# Tuning an antibody Fv against a helix-turn-helix protein

The starting design is an antibody Fv set against an HTH cro/C1-type domain-containing protein from the Terrabacteria group. Structures here are modelled, and every effect on binding comes from calculation, not experiment.

Target: MSKVYLKKLGKNIRNARINNGLSQEKLAELIGKTRNYVGMVERAELNVSVKSLFDFAKVLNVEPKEFFEF

Starting design: VH: EVQLVESGGGLVQPGGSLRLSCAASGFDINFYGMHWVRQAPGKGLEWVASINPYLGLTYYADSVKGRFTISADTSKNTAYLQMNSLRAEDTAVYYCARLSGSINYPGHFQYWGQGTLVTVSS VL: DIQMTQSPSSLSASVGDRVTITCRASQSISDYLAWYQQKPGKAPKLLIYSADKLHSGVPSRFSGSRSGTDFTLTISSLQPEDFATYYCQQISLDGGLVVTFGQGTKVEIK

Predicted starting complex, target first:
């Protein structure tokens, strides 16, 4: 159940990254994380924290709620 | 309504310079960015350059690196392509284009300008 | 660099024919592939996004499909207004933004 939602959330983060023209490495740099961390979030291989979602939203210039519109 | 209008094309000699403009309306270029795509006469589409003004990022095709500079003036909602050291192979119609910005389905150019012709000839 | 190999480069067809155009990516690009139609003297027009999603206002005779790195644009029953050049396009973000178009397919009246 929650894995399905984490996959959808990860996809929306990835799509917002693409809309901003960012590689995973560049996005990781901007939020102070590793490229592997960004990859794991996008593939739902870890349970992303709410704090990290706010960091993603700020860098990607989206409202945090947009990540949950699926 | 999203609209993109290119201007600044014309005839220029090899080695010369030209600046193209892409005036945008219906959205904020600072957050959506802008892309230039060109098409030589009788040829296919070729991506040239992209800018993300919000993050201050620019990208260039290898064929134009070092000669072309993409920029934006967000107060005028306008992107520019400064083209230096022009060559005959730069002769093309230059389009500006914008990605859809869709969070569900990214990576496609939904909006295009009409194009502006650049001719590089003696 | 990701290469997009589009085929055929041109084809001749009659009104009512089923037309298929293929793009092959040299690497996985997921479903980040778009198809455009372009008529002489006009800007490209978006037809298909995300490999198989029909853009608003595009007739239902157009469809897209994906099998691995092979992508297909199909026109189920060619109409007079469909004679144009078609391009596929991908976006790559490995190490930075790169956009690549296929070489184009010119669809001509037989």
């Amino acid at each position: 159940m929650s894995k399905v939602y984490l996959k959808k959330l990860g996809k929306n983060i990835r799509n917002a990254r693409i809309n901003n023209g960012l590689s995973q490495e560049k996005l990781a740099e901007l939020i102070g994380k590793t490229r592997n961390y960004v990859g794991m979030v996008e593939r739902a291989e870890l349970n992303v924290s709410v704090k990290s979602l706010f960091d993603f939203a700020k860098v990607l210039n989206v409202e945090p709620k947009e990540f949950f519109e699926f | 309504e999203v609209q993109l209008v290119e201007s600044g094309g014309g005839l220029v000699q090899p080695g010369g310079s030209l600046r193209l403009s892409c005036a945008a309306s219906g959205f904020d270029i600072n957050f959506y960015g802008m892309h230039w795509v060109r098409q030589a006469p009788g040829k296919g589409l070729e991506w040239v350059a992209s800018i993300n003004p919000y993050l201050g990022l620019t990208y260039y095709a290898d064929s134009v690196k070092g000669r072309f500079t993409i920029s934006a003036d967000t107060s005028k909602n306008t992107a520019y392509l400064q083209m230096n050291s022009l060559r005959a192979e730069d002769t093309a119609v230059y389009y500006c284009a914008r990605l859809s910005g869709s969070i569900n389905y990214p990576g496609h150019f939904q909006y295009w300008g009409q194009g502006t012709l650049v001719t590089v000839s003696s | 660099d990701i290469q997009m190999t589009q085929s055929p480069s041109s084809l001749s067809a009659s009104v009512g024919d089923r037309v298929t155009i293929t793009c092959r990516a040299s690497q996985s690009i997921s479903d980040y592939l778009a198809w455009y139609q372009q008529k002489p003297g006009k800007a490209p027009k978006l037809l298909i996004y995300s490999a198989d999603k029909l853009h608003s206002g595009v007739p239902s005779r157009f469809s897209g499909s994906r099998s691995g790195t092979d992508f297909t644009l199909t026109i189920s029953s060619l109409q007079p207004e469909d004679f144009a050049t078609y391009y596929c396009q991908q976006i790559s973000l490995d190490g930075g933004l790169v956009v690549t178009f296929g070489q184009g397919t010119k669809v001509e009246i037989k």

Numbering is sequential along each chain. Binder residues are marked heavy or light, and unmarked residues are the target's.

Heavy CDR-H3 lies along a target helix, making backbone hydrogen bonds to N15 and N19. Light CDR-L1 and CDR-L3 meet the same helix around I18. Heavy CDR-H2 covers its end and the following loop, N20 to L22, and reaches toward N61 alongside CDR-H1.

## Heavy N52H

Heavy N52, in CDR-H2, hydrogen-bonds to the backbone of N20. With histidine there, the predicted binding outlook is negative.

The mutant has no reliable pose, so its contacts can't be read. Possibly the ring cannot fit where the small amide does. The starting design remains the working design.

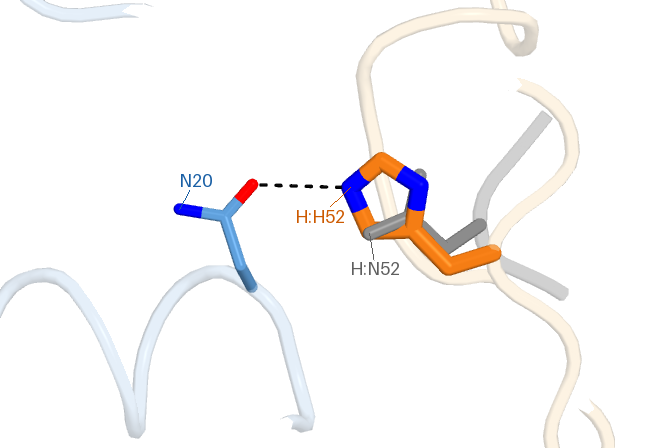
Heavy N52H near target N20, with the old side chain gray, the new one orange and target residues blue. Each close-up shows one of several predicted models, with close polar atoms joined by dashes; the discussion ignores those that don't recur across predictions.

## Heavy D28S

Heavy D28, in CDR-H1, has no lasting contact with the target. What serine does to predicted binding is essentially nothing.

It makes no lasting contact either, so the charge here seems to matter little. The aspartate stays.

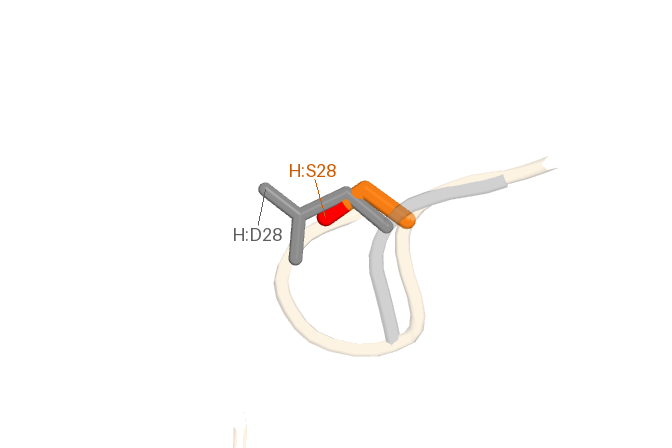
Heavy D28S, with no target residue near enough to draw.

## Heavy F31Y

Heavy F31, also in CDR-H1, rests against N61. For the tyrosine mutant, predicted binding improves, and it becomes the working design.

The ring still rests on N61 and no new hydrogen bond appears, so the contacts don't explain the gain. A hydroxyl may simply suit these polar surroundings.

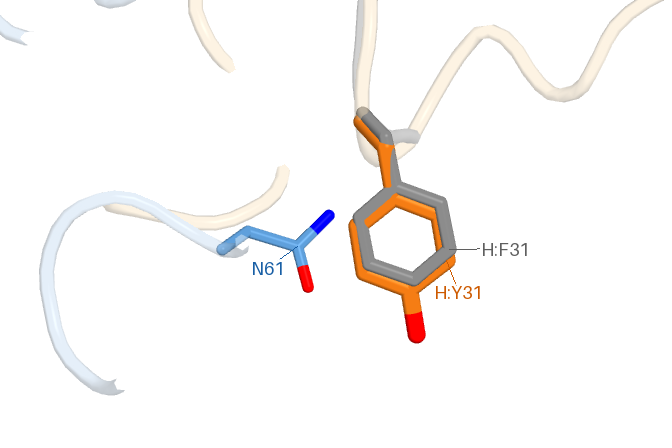
Heavy F31Y beside target N61.

## Heavy L55F

Heavy L55, in CDR-H2, sits against the hydrophobic pair L22 and L30. With phenylalanine, modelled affinity falls, so leucine stays.

The ring keeps both contacts and adds N20, while heavy I103 gains V62. However, heavy Y31 leaves N61, and hydrogen bonds go from heavy N52 to N20 and from heavy Y54 to the K58 backbone. The extra bulk probably displaces its neighbours.

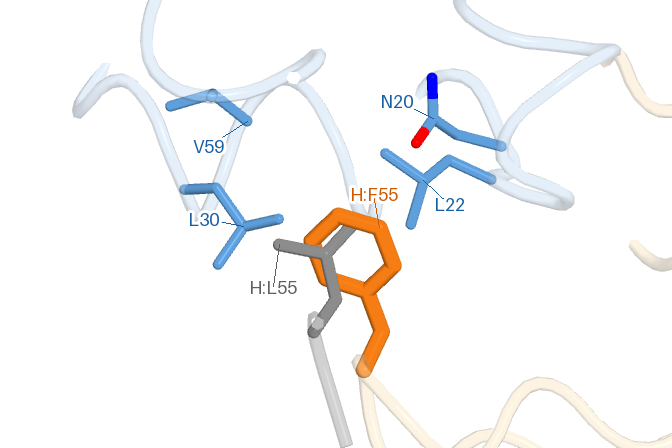
Heavy L55F among target N20, L22, L30 and V59.

## Heavy G101T

Heavy G101, in CDR-H3, hydrogen-bonds to N19 through its backbone. Basically, threonine pushes predicted binding sharply downward, and it is dropped.

The new residue holds no steady contact. Glycine may allow a close approach or a backbone conformation that threonine cannot manage.

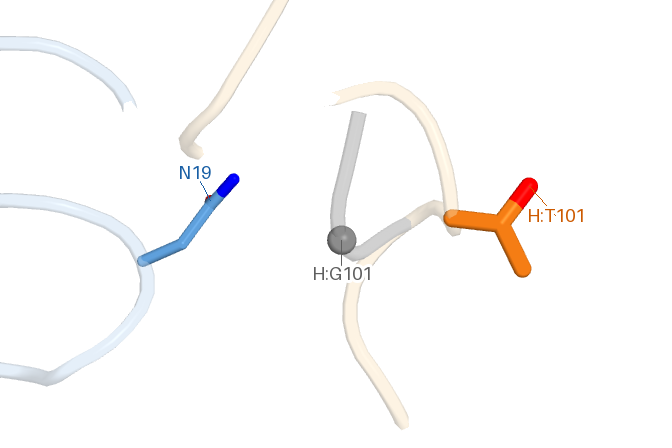
Heavy G101T near target N19.

## Light Y32W

Light Y32, in CDR-L1, hydrogen-bonds to R14 and N15 and leans on I18. The computed binding outlook for tryptophan is negative, so the working design is unchanged.

The indole lies against R14 and I18 but makes neither hydrogen bond. A larger aromatic surface apparently cannot replace a well-placed hydroxyl.

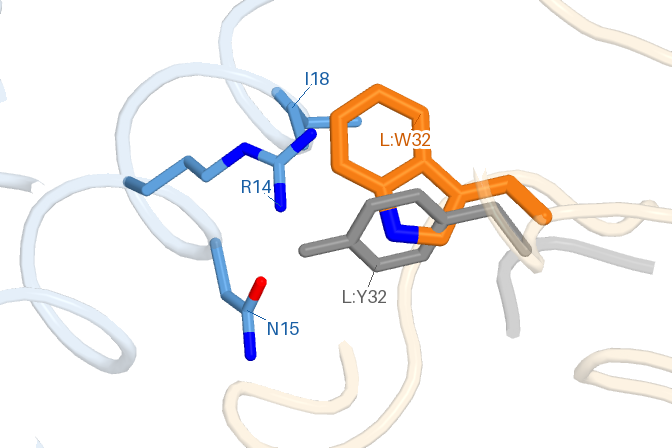
Light Y32W against target R14, N15 and I18.

## Light Y32H

The same tyrosine, with its bonds to R14 and N15 and its contact with I18, now becomes histidine. This is predicted to reduce binding greatly, and tyrosine stays.

No dependable pose emerges. Histidine can hydrogen-bond, but it is shorter, so the site plausibly needs tyrosine's particular reach and shape.

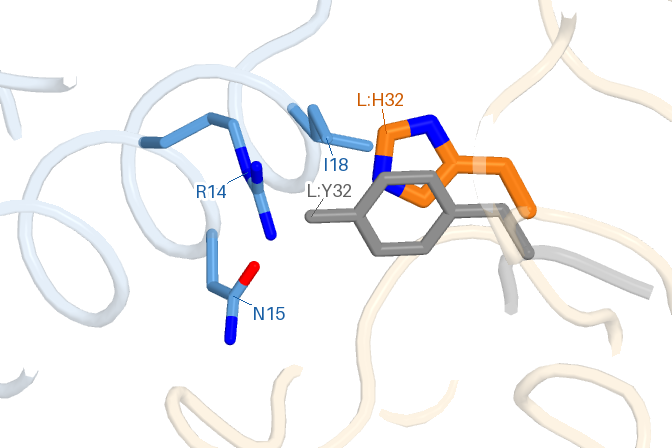
Light Y32H near target R14, N15 and I18.

## Heavy G101S

Serine is a smaller replacement than threonine for heavy G101, whose backbone bonds to N19. For this mutant, modelled binding deteriorates severely, and glycine is retained.

Steady contact is again lost. Since serine is unbranched, the likely problem is having a side chain here at all.

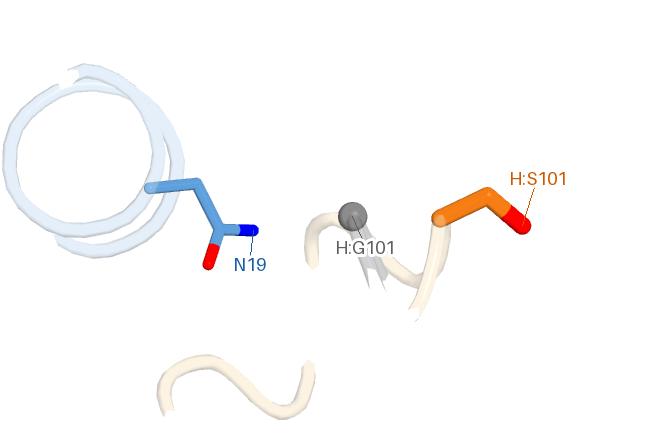
Heavy G101S near target N19.

## Heavy Y54R

Heavy Y54, in CDR-H2, hydrogen-bonds to the K58 backbone and touches N61. With arginine, predicted affinity rises, and the change joins heavy F31Y in the working design.

Arginine keeps the N61 contact and hydrogen-bonds to N20 and the V59 backbone, while heavy N52 gives up a bond to N20. Helix ends often expose carbonyl oxygens, which may explain why a long, positively charged donor suits this spot.

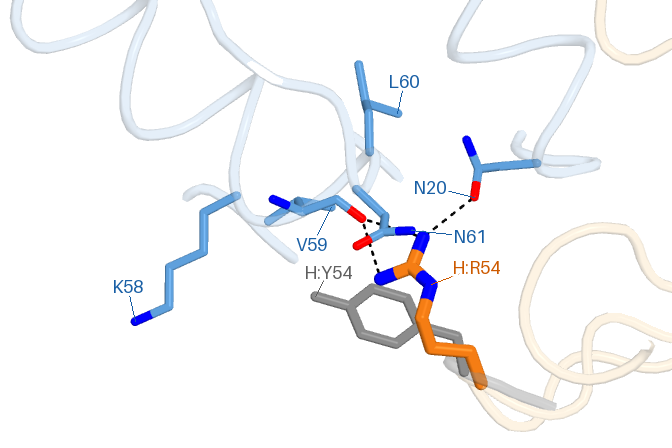
Heavy Y54R among target N20, K58, V59, L60 and N61.

## Heavy P106Q

Heavy P106, in CDR-H3, sits on N15 and I18. Basically, glutamine moves predicted binding nowhere, and proline stays.

Glutamine only grazes K11, N15, I18 and N19. Heavy G101 loses its bond to N19, and heavy N104 its bonds to N15 and E69. In exchange, heavy G107 bonds to N19, heavy L99 touches N19 and heavy L55 touches N20. The gains and losses seem to cancel.

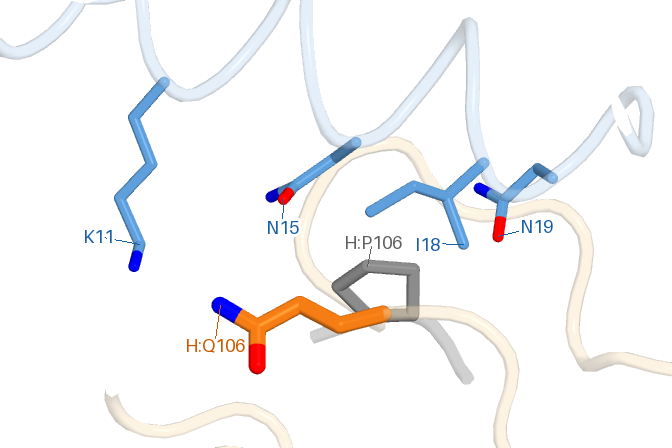
Heavy P106Q near target K11, N15, I18 and N19.

## Heavy R54M

Heavy R54 bonds to N20 and the V59 backbone and touches N61. With methionine, the predicted binding outlook is negative, so arginine is kept.

Only the N61 contact survives, and a salt bridge from light D31 to K11 also disappears. Methionine is long and flexible too, which suggests that arginine's polar tip is what counts.

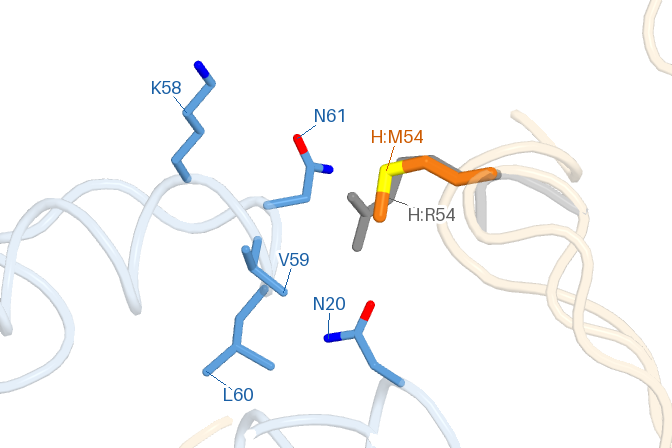
Heavy R54M among target N20, K58, V59, L60 and N61.

## Heavy L57E

Heavy L57, in CDR-H2, lies against L22 and K26. What glutamate does to modelled binding is reduce it, and leucine stays.

Glutamate keeps both contacts and even forms a salt bridge with K26. But heavy Y59 shifts from G21 to L22 and S23, and heavy I103 loses N12. An exposed salt bridge may not repay that rearrangement, or the cost of putting a charge against L22.

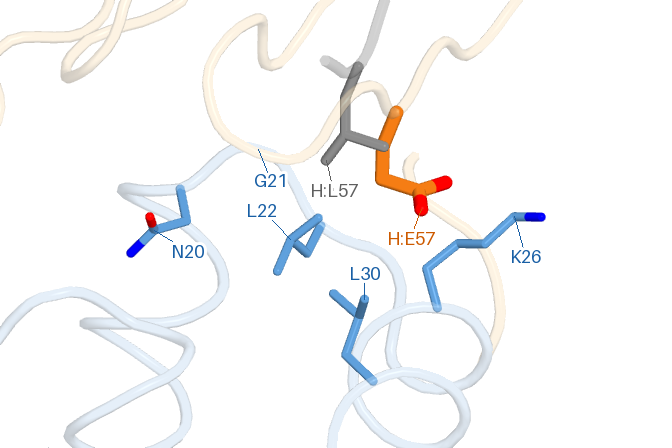
Heavy L57E near target N20, G21, L22, K26 and L30.

## Light L93V

Light L93, in CDR-L3, touches I18 in the working design. For the valine mutant, computed binding improves, and the change is carried forward.

Valine contacts I18, G21 and L22. Light L97 gains G21, while heavy Y59 stops packing there and the light D31 salt bridge to K11 is lost. The shorter side chain may let CDR-L3 settle closer to the target loop.

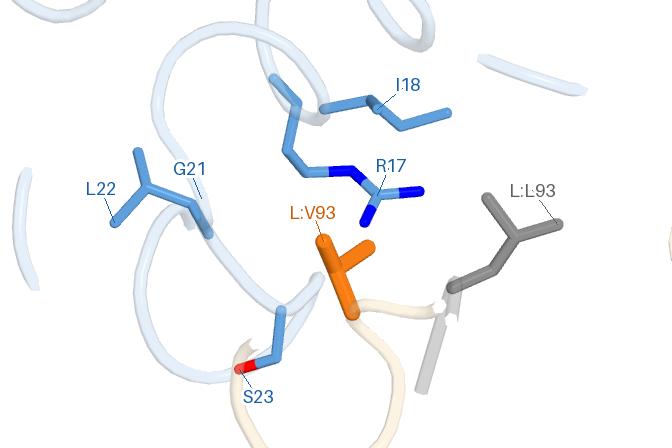
Light L93V near target R17, I18, G21, L22 and S23, with the old binder laid onto the new pose.

## Heavy L55F alongside heavy R54 and light V93

Heavy L55 still sits on L22 and L30, but the design around it has changed. With phenylalanine in this setting, predicted affinity falls steeply, and leucine is kept.

The ring adds V59, heavy L57 picks up K26 and the light D31 salt bridge returns. However, heavy R54 leaves N61 and light L97 leaves G21. Both times, this ring costs a neighbour its contact with N61, which points to crowding.

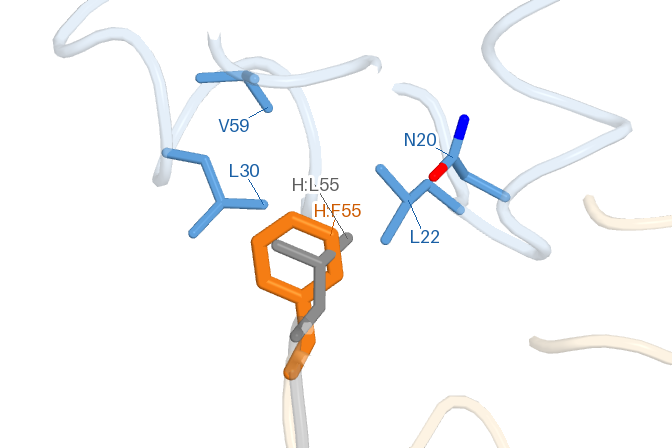
Heavy L55F among target N20, L22, L30 and V59.

## Light I91M

Light I91, in CDR-L3, only brushes I18. Basically, methionine leaves predicted binding about where it was, so isoleucine stays.

Methionine also just brushes I18, and light L97 loses G21. This position looks peripheral.

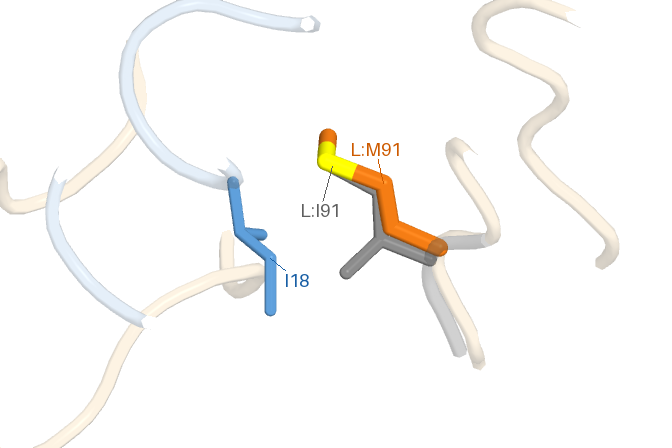
Light I91M near target I18.

## The resulting design

The best design carries heavy F31Y+Y54R and light L93V. It is predicted to bind far better than the start, with a confidently modelled interface.

Final design: VH: EVQLVESGGGLVQPGGSLRLSCAASGFDINYYGMHWVRQAPGKGLEWVASINPRLGLTYYADSVKGRFTISADTSKNTAYLQMNSLRAEDTAVYYCARLSGSINYPGHFQYWGQGTLVTVSS VL: DIQMTQSPSSLSASVGDRVTITCRASQSISDYLAWYQQKPGKAPKLLIYSADKLHSGVPSRFSGSRSGTDFTLTISSLQPEDFATYYCQQISVDGGLVVTFGQGTKVEIK

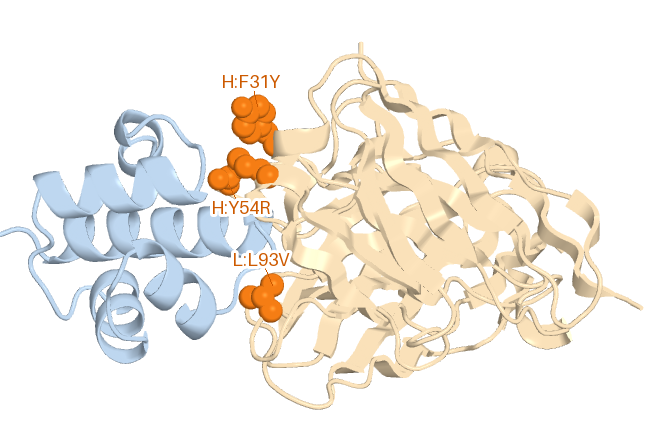
The whole final complex, with the target pale blue, the binder pale orange and the changed side chains as orange spheres.

## What this target wants

Along the helix bearing N15 and N19, the predictions favor precise hydrogen bonding, with glycine at heavy 101 and tyrosine at light 32. Heavy S102, I103 and N104 add backbone bonds there, and heavy I103 packs against N12, A16, E66 and F67, though none of these was varied.

Around N20, V59 and N61, they favor polar side chains: asparagine at heavy 52, arginine at heavy 54 and tyrosine at heavy 31. Around I18, L22 and L30, they favor modest aliphatic ones: leucine at heavy 55 and 57, and valine at light 93. Heavy 28, heavy 106 and light 91 each tolerate the one replacement tried.

The predictions argue against a side chain at heavy 101, a ring at heavy 52 or 55, and giving up the hydrogen bonds of heavy R54 or light Y32. They also disfavor glutamate at heavy 57, despite its salt bridge, so judge any new contact together with what its neighbours lose.